Mutating a nanobody against ribosome-binding factor A

The target is bacterial ribosome-binding factor A: MADRIGKPVSQRQLRVGEMIRQSLGMIFARNEAKVPNLETNTITVTEVKMSQDLKIAKAYVLPLGGKDSELVIKKLKECSFLIRKALSKKIIMKYLPKILFAKDDSFEYAEKIENLIKQTNK

The starting nanobody, numbered sequentially rather than by an antibody scheme, is: QLQLVESGGGLVQAGGSLRLSCTASGSLVLEGWFRQGPGKEREFVAVINLEFGVTYYVDSVKGRFTISRDNAKNTLYLQMNSLKSEDTAVYYCAAIHKSGRYYREYWGKGTRVTVSS

Here is the predicted structure of the unmutated complex.
Amino acid sequence: MADRIGKPVSQRQLRVGEMIRQSLGMIFARNEAKVPNLETNTITVTEVKMSQDLKIAKAYVLPLGGKDSELVIKKLKECSFLIRKALSKKIIMKYLPKILFAKDDSFEYAEKIENLIKQTNK
Amino acid sequence: QLQLVESGGGLVQAGGSLRLSCTASGSLVLEGWFRQGPGKEREFVAVINLEFGVTYYVDSVKGRFTISRDNAKNTLYLQMNSLKSEDTAVYYCAAIHKSGRYYREYWGKGTRVTVSS
Repeated sequence: MADRIGKPVSQRQLRVGEMIRQSLGMIFARNEAKVPNLETNTITVTEVKMSQDLKIAKAYVLPLGGKDSELVIKKLKECSFLIRKALSKKIIMKYLPKILFAKDDSFEYAEKIENLIKQTNK
Repeated sequence: QLQLVESGGGLVQAGGSLRLSCTASGSLVLEGWFRQGPGKEREFVAVINLEFGVTYYVDSVKGRFTISRDNAKNTLYLQMNSLKSEDTAVYYCAAIHKSGRYYREYWGKGTRVTVSS
């Protein structure tokens, strides 16, 4: 559970990340951010990774229904202010982080590693 | 190994009712129903979020369709009443699999609903 530069992820980063994941998940499920032309109730927030200073929250999302993930991510980025505003009503933090959105591709990465392992074993 | 099986589709007259079922492998978290009409893109119909206890419907089916879940059977239902010709579509159930940190969307093969006038 190291961050991108190899430092261990703190327990506080994990707890805050999960709190934000749950809050964003509820906001999306209830369509509370009212993102124009986007049905957030069909988007799953799978993980939120916090920066060490807790000022940045990277939210990974999985759009259901075969929607174009790139389009969904673009719309979420364009409307991040609305989502952050909705989040501010759900949680109390000393500093509400900036929210970045990314496609959850953890399964595709795991498939790549499994395929590489199969190639090296045979 | 991980499977979603929809059933309950068929031919029905306008104004009629159908009940769709979707049974999933126990590790799948059933999320909702989507549909794809002739020549149209797939659209959501109804979702149920078990984590947050929320159901949500597309406006065109509110008051006519009801989503429900039987946790013991890992089965998702869609009760469709007052069916209209525009409800004609292949209906798919959708689920998410979480294995450790991996998330993947799974779909059934679909069940066809045809509403005749």

All structures and binding outcomes here are computed predictions, and none has been measured.

1. Problem: Binder S99 has no steady contact with the target. Is the S99→T variant predicted to hold on as well as the starting design? Solution: Yes, about as well. Threonine finds no steady partner either, which probably explains why its extra methyl group matters little. The starting design remains the incumbent, the best so far and the basis for the next step.

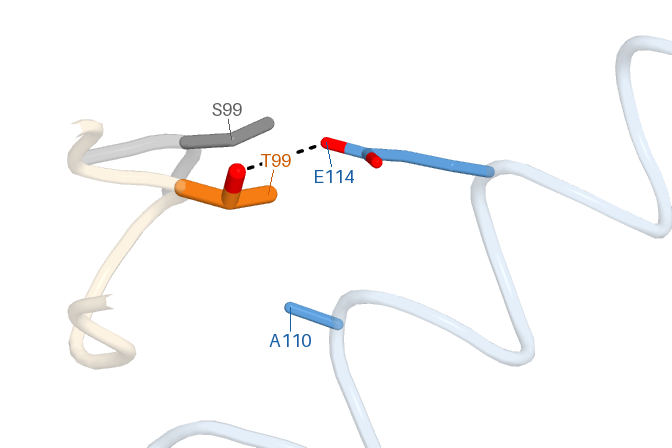
S99→T near target A110 and E114, with the old binder laid onto the new pose, the old side chain gray, the new one orange and target residues blue. Only one of the repeated predictions is pictured each time, with dashes for its possible hydrogen bonds; the discussion ignores those that don't recur across predictions.

2. Problem: Binder K98 makes no steady contact, while E105 rests against target L64 and hydrogen-bonds to the G65 backbone. Is predicted binding diminished in the K98→R + E105→N variant? Solution: No; it is enhanced, and both mutations are kept. R98 stays unengaged. N105 meets target L62 and hydrogen-bonds to the P63 backbone, and binder A94 gains contact with target L64. A shorter, neutral amide may suit this loop better, though neither mutation is tested alone.

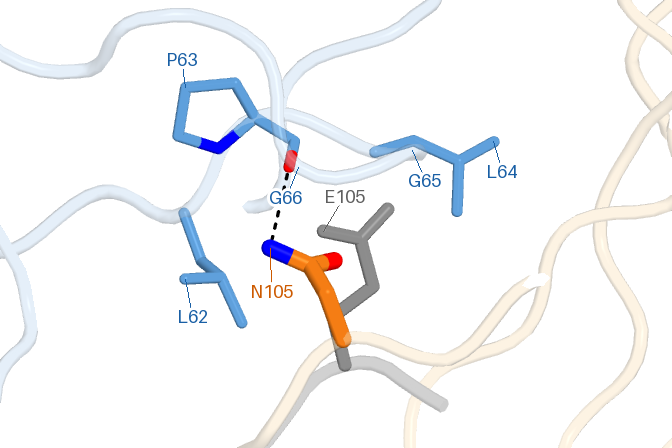
E105→N beside the target stretch from L62 to G66.

3. Problem: Binder G32 only grazes target L64. True or false: G32→M is expected to cost the binder some binding. Solution: False; predicted binding improves, making this the incumbent. M32 lies against target T42 and L64, and binder N105 and W107 also reach that leucine, although binder F34 loses target T42. The flexible, nonpolar methionine plausibly fills space left empty in this design.

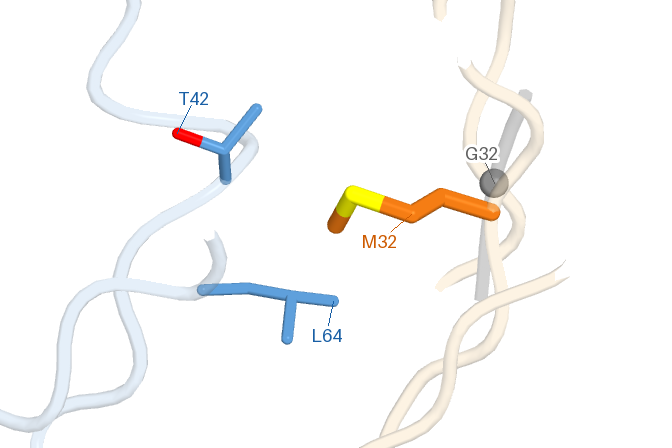
G32→M with target T42 and L64.

4. Problem: Binder M32 touches target T42 and L64, and binder N105 touches the same leucine. Does the M32→G + N105→E variant still hold on as well in the model? Solution: No, it holds on far less well, so the incumbent stays. G32 has no steady contact, and binder A94 and W107 lose target L64. E105 touches that leucine and bonds to the target G65 backbone. Thinner packing and a returning charge may both contribute.

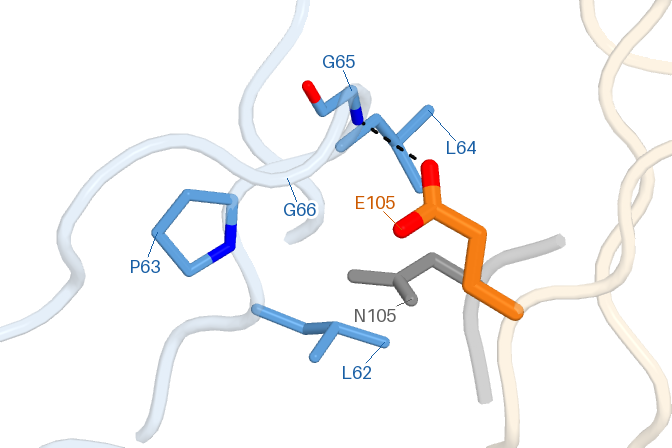
N105→E alongside target residues L62 to G66.

5. Problem: Binder L30 only brushes target N41, T44 and L64, while binder M32 sits against target T42 and L64. Is predicted binding diminished by L30→Q + M32→G? Solution: No; it is greatly enhanced, and the pair is carried forward. Q30 hydrogen-bonds to target T44 and the N41 backbone and rests on T42, while G32 hardly reaches target L64. Binder R42 gains a backbone hydrogen bond to target K67. This variant differs from the step 2 design only at position 30, so glutamine earns the credit, probably because its amide satisfies polar groups that leucine cannot.

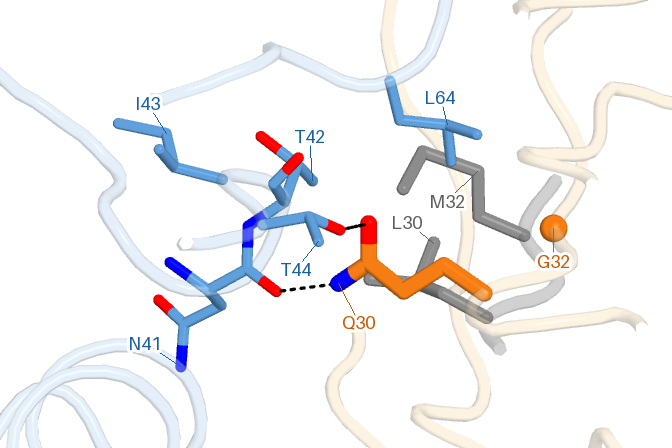
L30→Q + M32→G with target N41, T42, T44 and L64.

6. Problem: Binder R101 now lacks a steady partner, whereas N105 hydrogen-bonds to the target backbone at P63 and G65 and touches L64 and G65. True or false: R101→S + N105→T would cost some predicted binding. Solution: True, and the incumbent stands. S101 is also unengaged, T105 touches only target L62, and the bond from binder R42 to target K67 disappears. Threonine may be too short to bridge the loop backbone, though the serine could share responsibility.

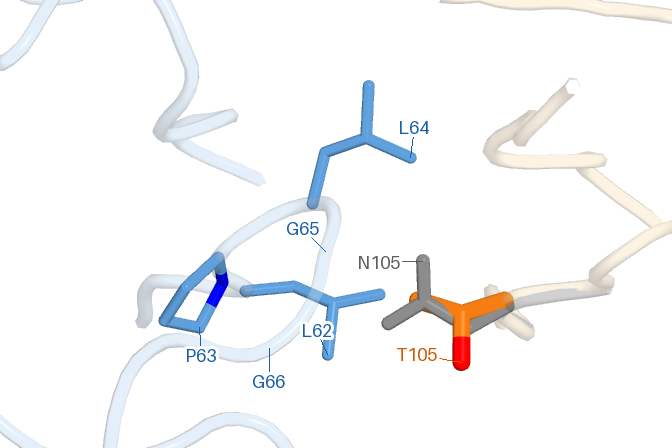
N105→T next to target L62, P63, L64 and G65.

7. Problem: Binder A94 touches target L64, and binder Y102 lies along target S106, F107 and A110. Is the A94→F + Y102→F variant predicted to hold on as well as before? Solution: No, less well, and it is set aside. Both phenylalanines keep their predecessors' partners, but binder Q30 loses target T42 and binder R42 loses target K67. The much larger size change at position 94 suggests crowding there, which this pair alone cannot establish.

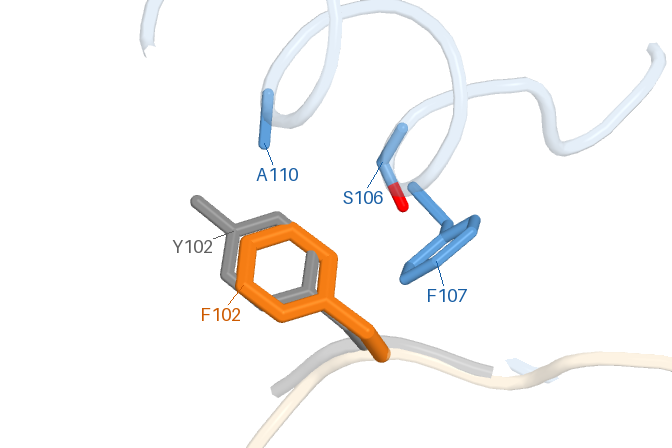
Y102→F with target S106, F107 and A110.

8. Problem: Binder Y56 touches target E39 and N41, hydrogen-bonding to the former. Is computed binding diminished in the Y56→N variant? Solution: No, it is about the same, and the incumbent stays. N56 keeps contact with target N41 and bonds to the target A29 backbone. One polar contact seems to substitute for another, making the ring dispensable.

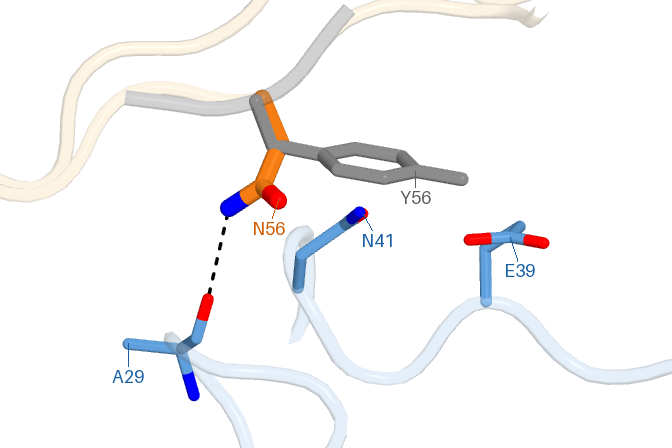
Y56→N among target A29, E39 and N41.

9. Problem: Binder Y103 rests on target T44 and T46, and binder R104 on target F107. True or false: Y103→R + R104→P is predicted to cost binding. Solution: True, so neither is kept. R103 moves to target F107 and forms a salt bridge with E111. P104 touches target L62 and F107 and makes a backbone hydrogen bond with G65. Meanwhile binder Y102 loses target S106 and F107. The new contacts apparently fail to repay the rearrangement of this binder loop.

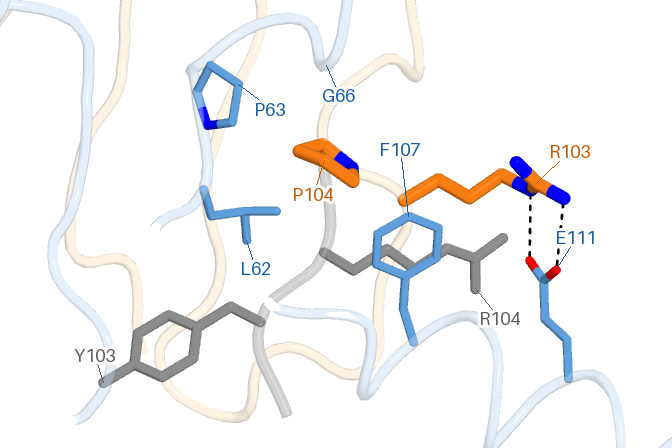
Y103→R + R104→P near target L62, F107 and E111, with the old binder laid onto the new pose.

10. Problem: Binder Q30 touches target T42 and hydrogen-bonds to T44 and the N41 backbone. Does the modelled Q30→F variant hold on as well as the incumbent? Solution: No, it holds on less well, and glutamine stays. F30 leans against target T42 and L64, but its ring cannot supply those hydrogen bonds. Together with the earlier leucine, this suggests that the site values polar pairing over hydrophobic bulk.

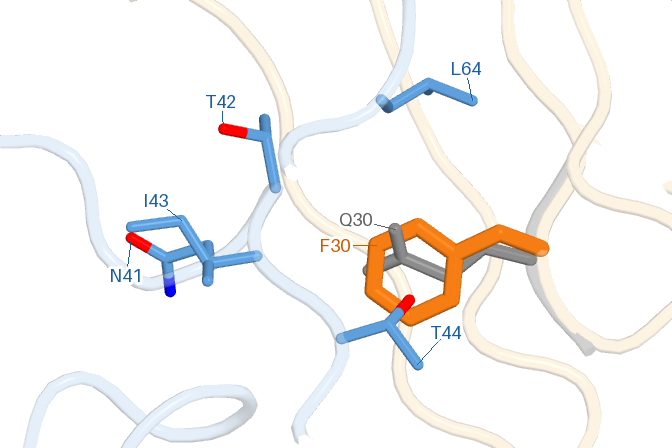
Q30→F with target N41, T42, T44 and L64.

11. Problem: Binder Y102 lies on the target helix at S106, F107 and A110. Is predicted binding diminished by Y102→R? Solution: No, it is essentially undiminished, and the incumbent is unchanged. R102 merely skims those residues, and binder Y103 loses target T44. Close packing by the ring at position 102 therefore seems to contribute little.

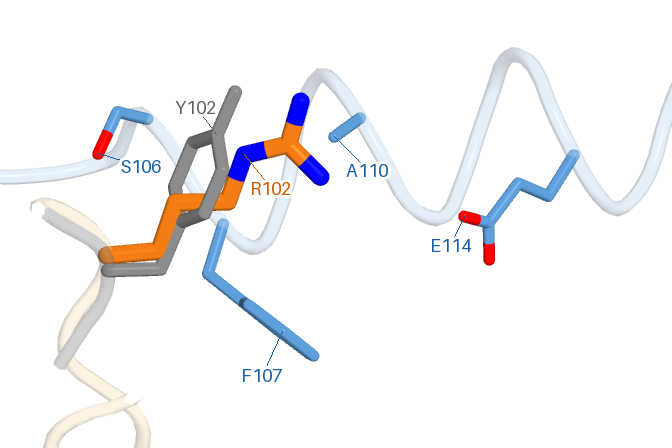
Y102→R beside target S106, F107, A110 and E114.

12. Problem: Binder Y103 covers target T44 and T46, while binder N105 bonds to the target backbone at P63 and G65. True or false: Y103→D + N105→H would cost some computed binding. Solution: True, and the pair is dropped. D103 retains only target T46. H105 keeps its contacts with target L64 and G65 but lacks the P63 bond, and binder W107 loses its bond to target G65. Reduced packing, disrupted hydrogen bonding or both could be responsible.

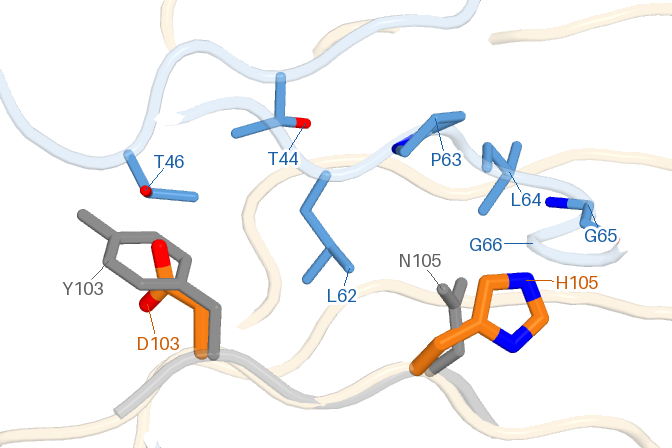
Y103→D + N105→H with target T44, T46 and L62 to G66.

13. Problem: Binder I96 nestles against target L62 and L64. Is the I96→W variant expected to hold on as well as before? Solution: No, far less well, so isoleucine stays. W96 touches both leucines and target P63, but binder V47 loses target L64, binder R42 loses target K67, and binder Y56 shifts partners. The bulky indole probably pushes the surrounding interface out of register.

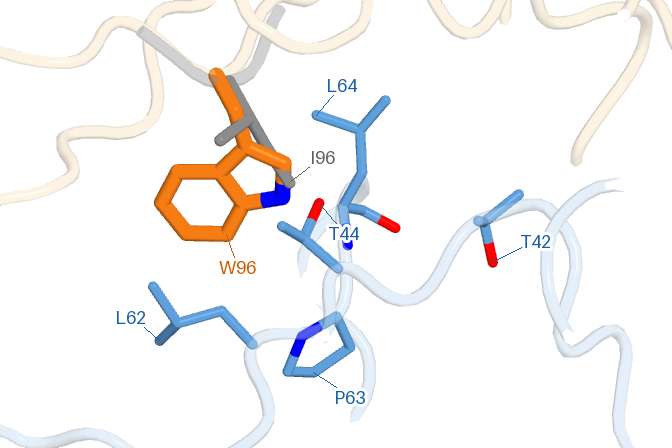
I96→W near target T42, T44, L62, P63 and L64.

14. Problem: Binder E31 has no steady partner, and Y102 contacts target S106, F107 and A110. Is modelled binding diminished in the E31→M + Y102→R variant? Solution: No, it is about level with the incumbent, which remains. M31 only grazes target L64, R102 touches target A110, and binder Y103 gains a hydrogen bond to the target T46 backbone. Both mutated positions appear peripheral.

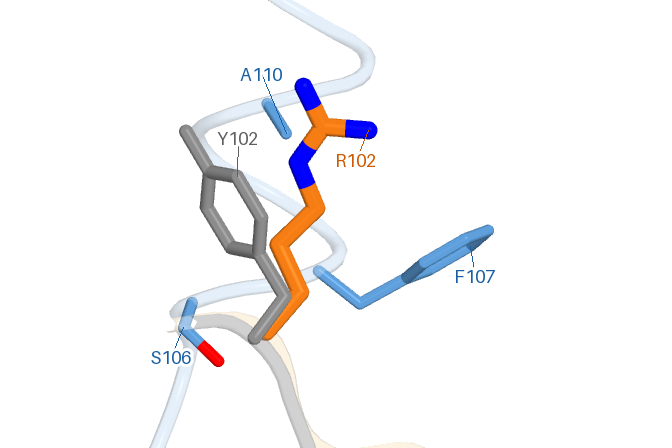
Y102→R with target S106, F107 and A110.

15. Problem: Binder Y102 sets its ring against target S106, F107 and A110. True or false: Y102→F alone would cost predicted binding. Solution: False; it is retained at about the same level, and the incumbent keeps its tyrosine. F102 makes the same contacts, so the hydroxyl seems unnecessary. This points to A94→F as the source of the loss in step 7.

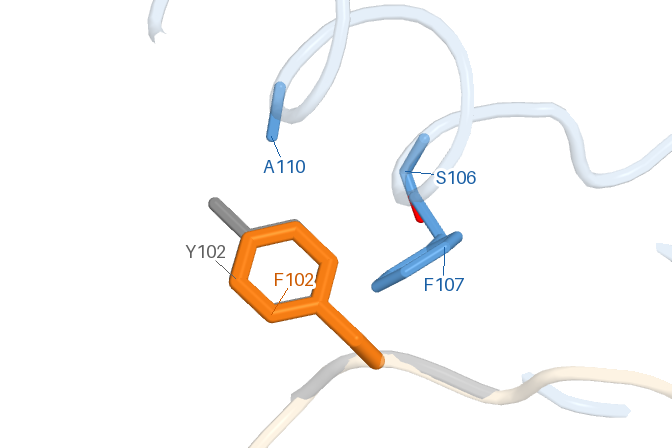
Y102→F alongside target S106, F107 and A110.

16. Problem: Binder Y56 engages target E39 and N41, and binder Y102 engages target S106, F107 and A110. Is the Y56→I + Y102→D variant predicted to hold on equally well? Solution: No, it holds on less well and is not kept. I56 touches only target N41, D102 scarcely reaches target S106, and binder R42 loses target K67. Both positions tolerate other replacements, so the cause may be isoleucine's lack of a side-chain hydrogen bond, aspartate's negative charge, or their combination.

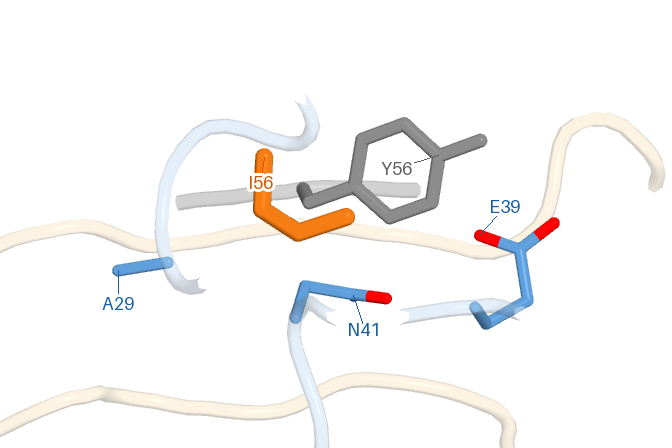
Y56→I with target A29, E39 and N41.

17. Problem: Binder G32 lightly brushes target L64, and binder V54 sits on target A29 and R30. Is predicted binding diminished by G32→I + V54→D? Solution: Yes, greatly, and the incumbent stands. I32 contacts target T42 and L64, but binder Q30 loses its hydrogen bond to target T44. D54 forms a salt bridge with target R30 while giving up A29. Methionine at 32 helps alongside binder L30, yet a branched isoleucine may crowd Q30. Charge at a nonpolar contact may also be costly, and the effects cannot be separated.

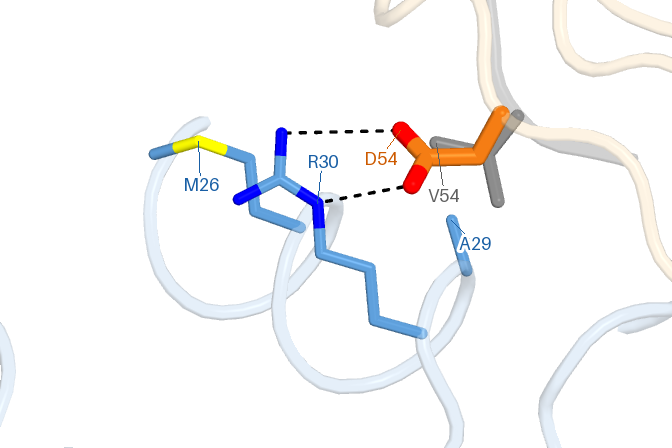
V54→D near target M26, A29 and R30.

18. Problem: Binder Y102 and R104 both touch target F107, with the tyrosine also meeting target S106 and A110. True or false: Y102→Q + R104→Q is expected to cost binding. Solution: False; predicted binding is roughly unchanged, and the incumbent stays. Q102 retains target A110 and Q104 retains target F107. Position 104 apparently can do its packing without a positive charge.

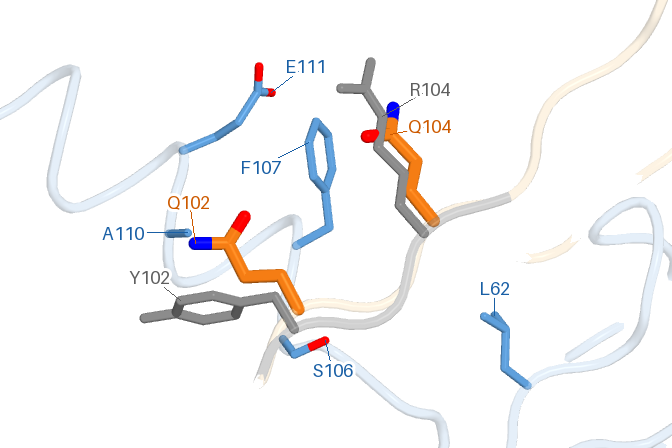
Y102→Q + R104→Q with target L62, S106, F107, A110 and E111.

19. Problem: Binder V47 contacts target T42 and L64, and binder N49 contacts target A29. Does the V47→M + N49→Y variant hold on as well in the prediction? Solution: No, less well, and neither mutation is kept. M47 trades its old partners for target N41. Y49 keeps target A29 and reaches T44, a contact that binder Y103 loses. The larger side chains may displace useful packing, though their individual roles are unresolved.

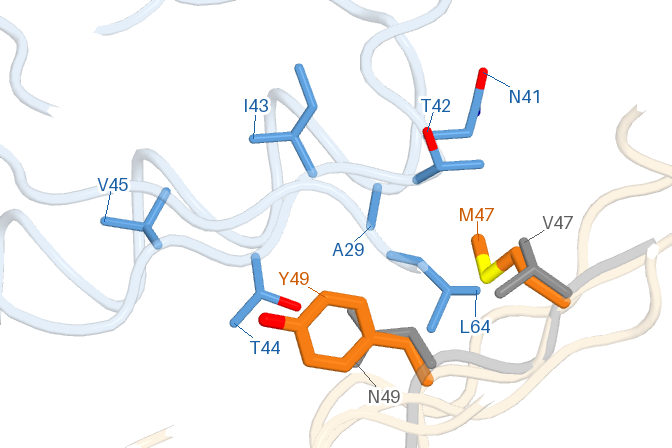
V47→M + N49→Y among target A29, N41, T42, T44 and L64.

The best design overall comes from step 5. It carries L30→Q + K98→R + E105→N, has a confidently modelled interface, and is predicted to bind far better than the start.

Its sequence is: QLQLVESGGGLVQAGGSLRLSCTASGSLVQEGWFRQGPGKEREFVAVINLEFGVTYYVDSVKGRFTISRDNAKNTLYLQMNSLKSEDTAVYYCAAIHRSGRYYRNYWGKGTRVTVSS

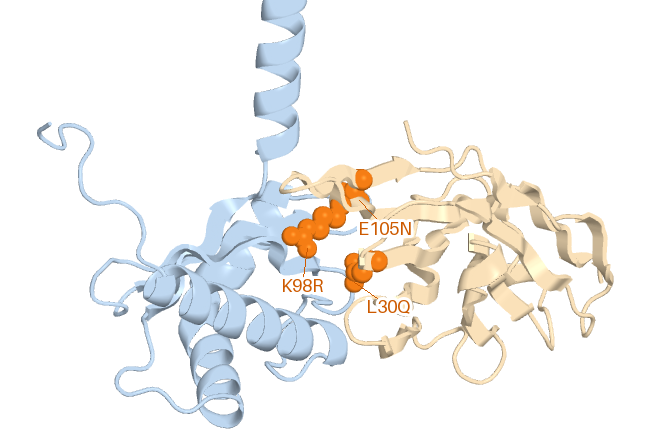
The whole final complex, with the target pale blue, the binder pale orange and side chains that differ from the start as orange spheres.

The predictions favor a binder that pairs neutral amides with the target's exposed polar groups. Glutamine at binder position 30, bonding to target T44 and the N41 backbone, has the clearest support. Asparagine at 105 bridges the target backbone at P63 and G65, although it is only ever changed alongside another residue. Around target L64, the favored binder side chains are modest and nonpolar, as in V47, A94 and I96, with glycine sufficient at 32 once Q30 is present.

The modelled interface also rests on binder F52 and V54 against the target helix from Q22 to R30, binder E51 paired with target R21, binder Y103 over target T44 and T46, and binder W107 at target G65, though none is mutated alone. Binder position 56 accepts either tyrosine or asparagine, both able to hydrogen-bond, and positions 31, 99, 102 and 104 allow some variation.

The predictions disfavor large aromatic rings at binder positions 94 and 96, hydrophobic replacements for Q30, and combinations that give up hydrogen bonds to the target's loop backbone or trade established packing for a new salt bridge.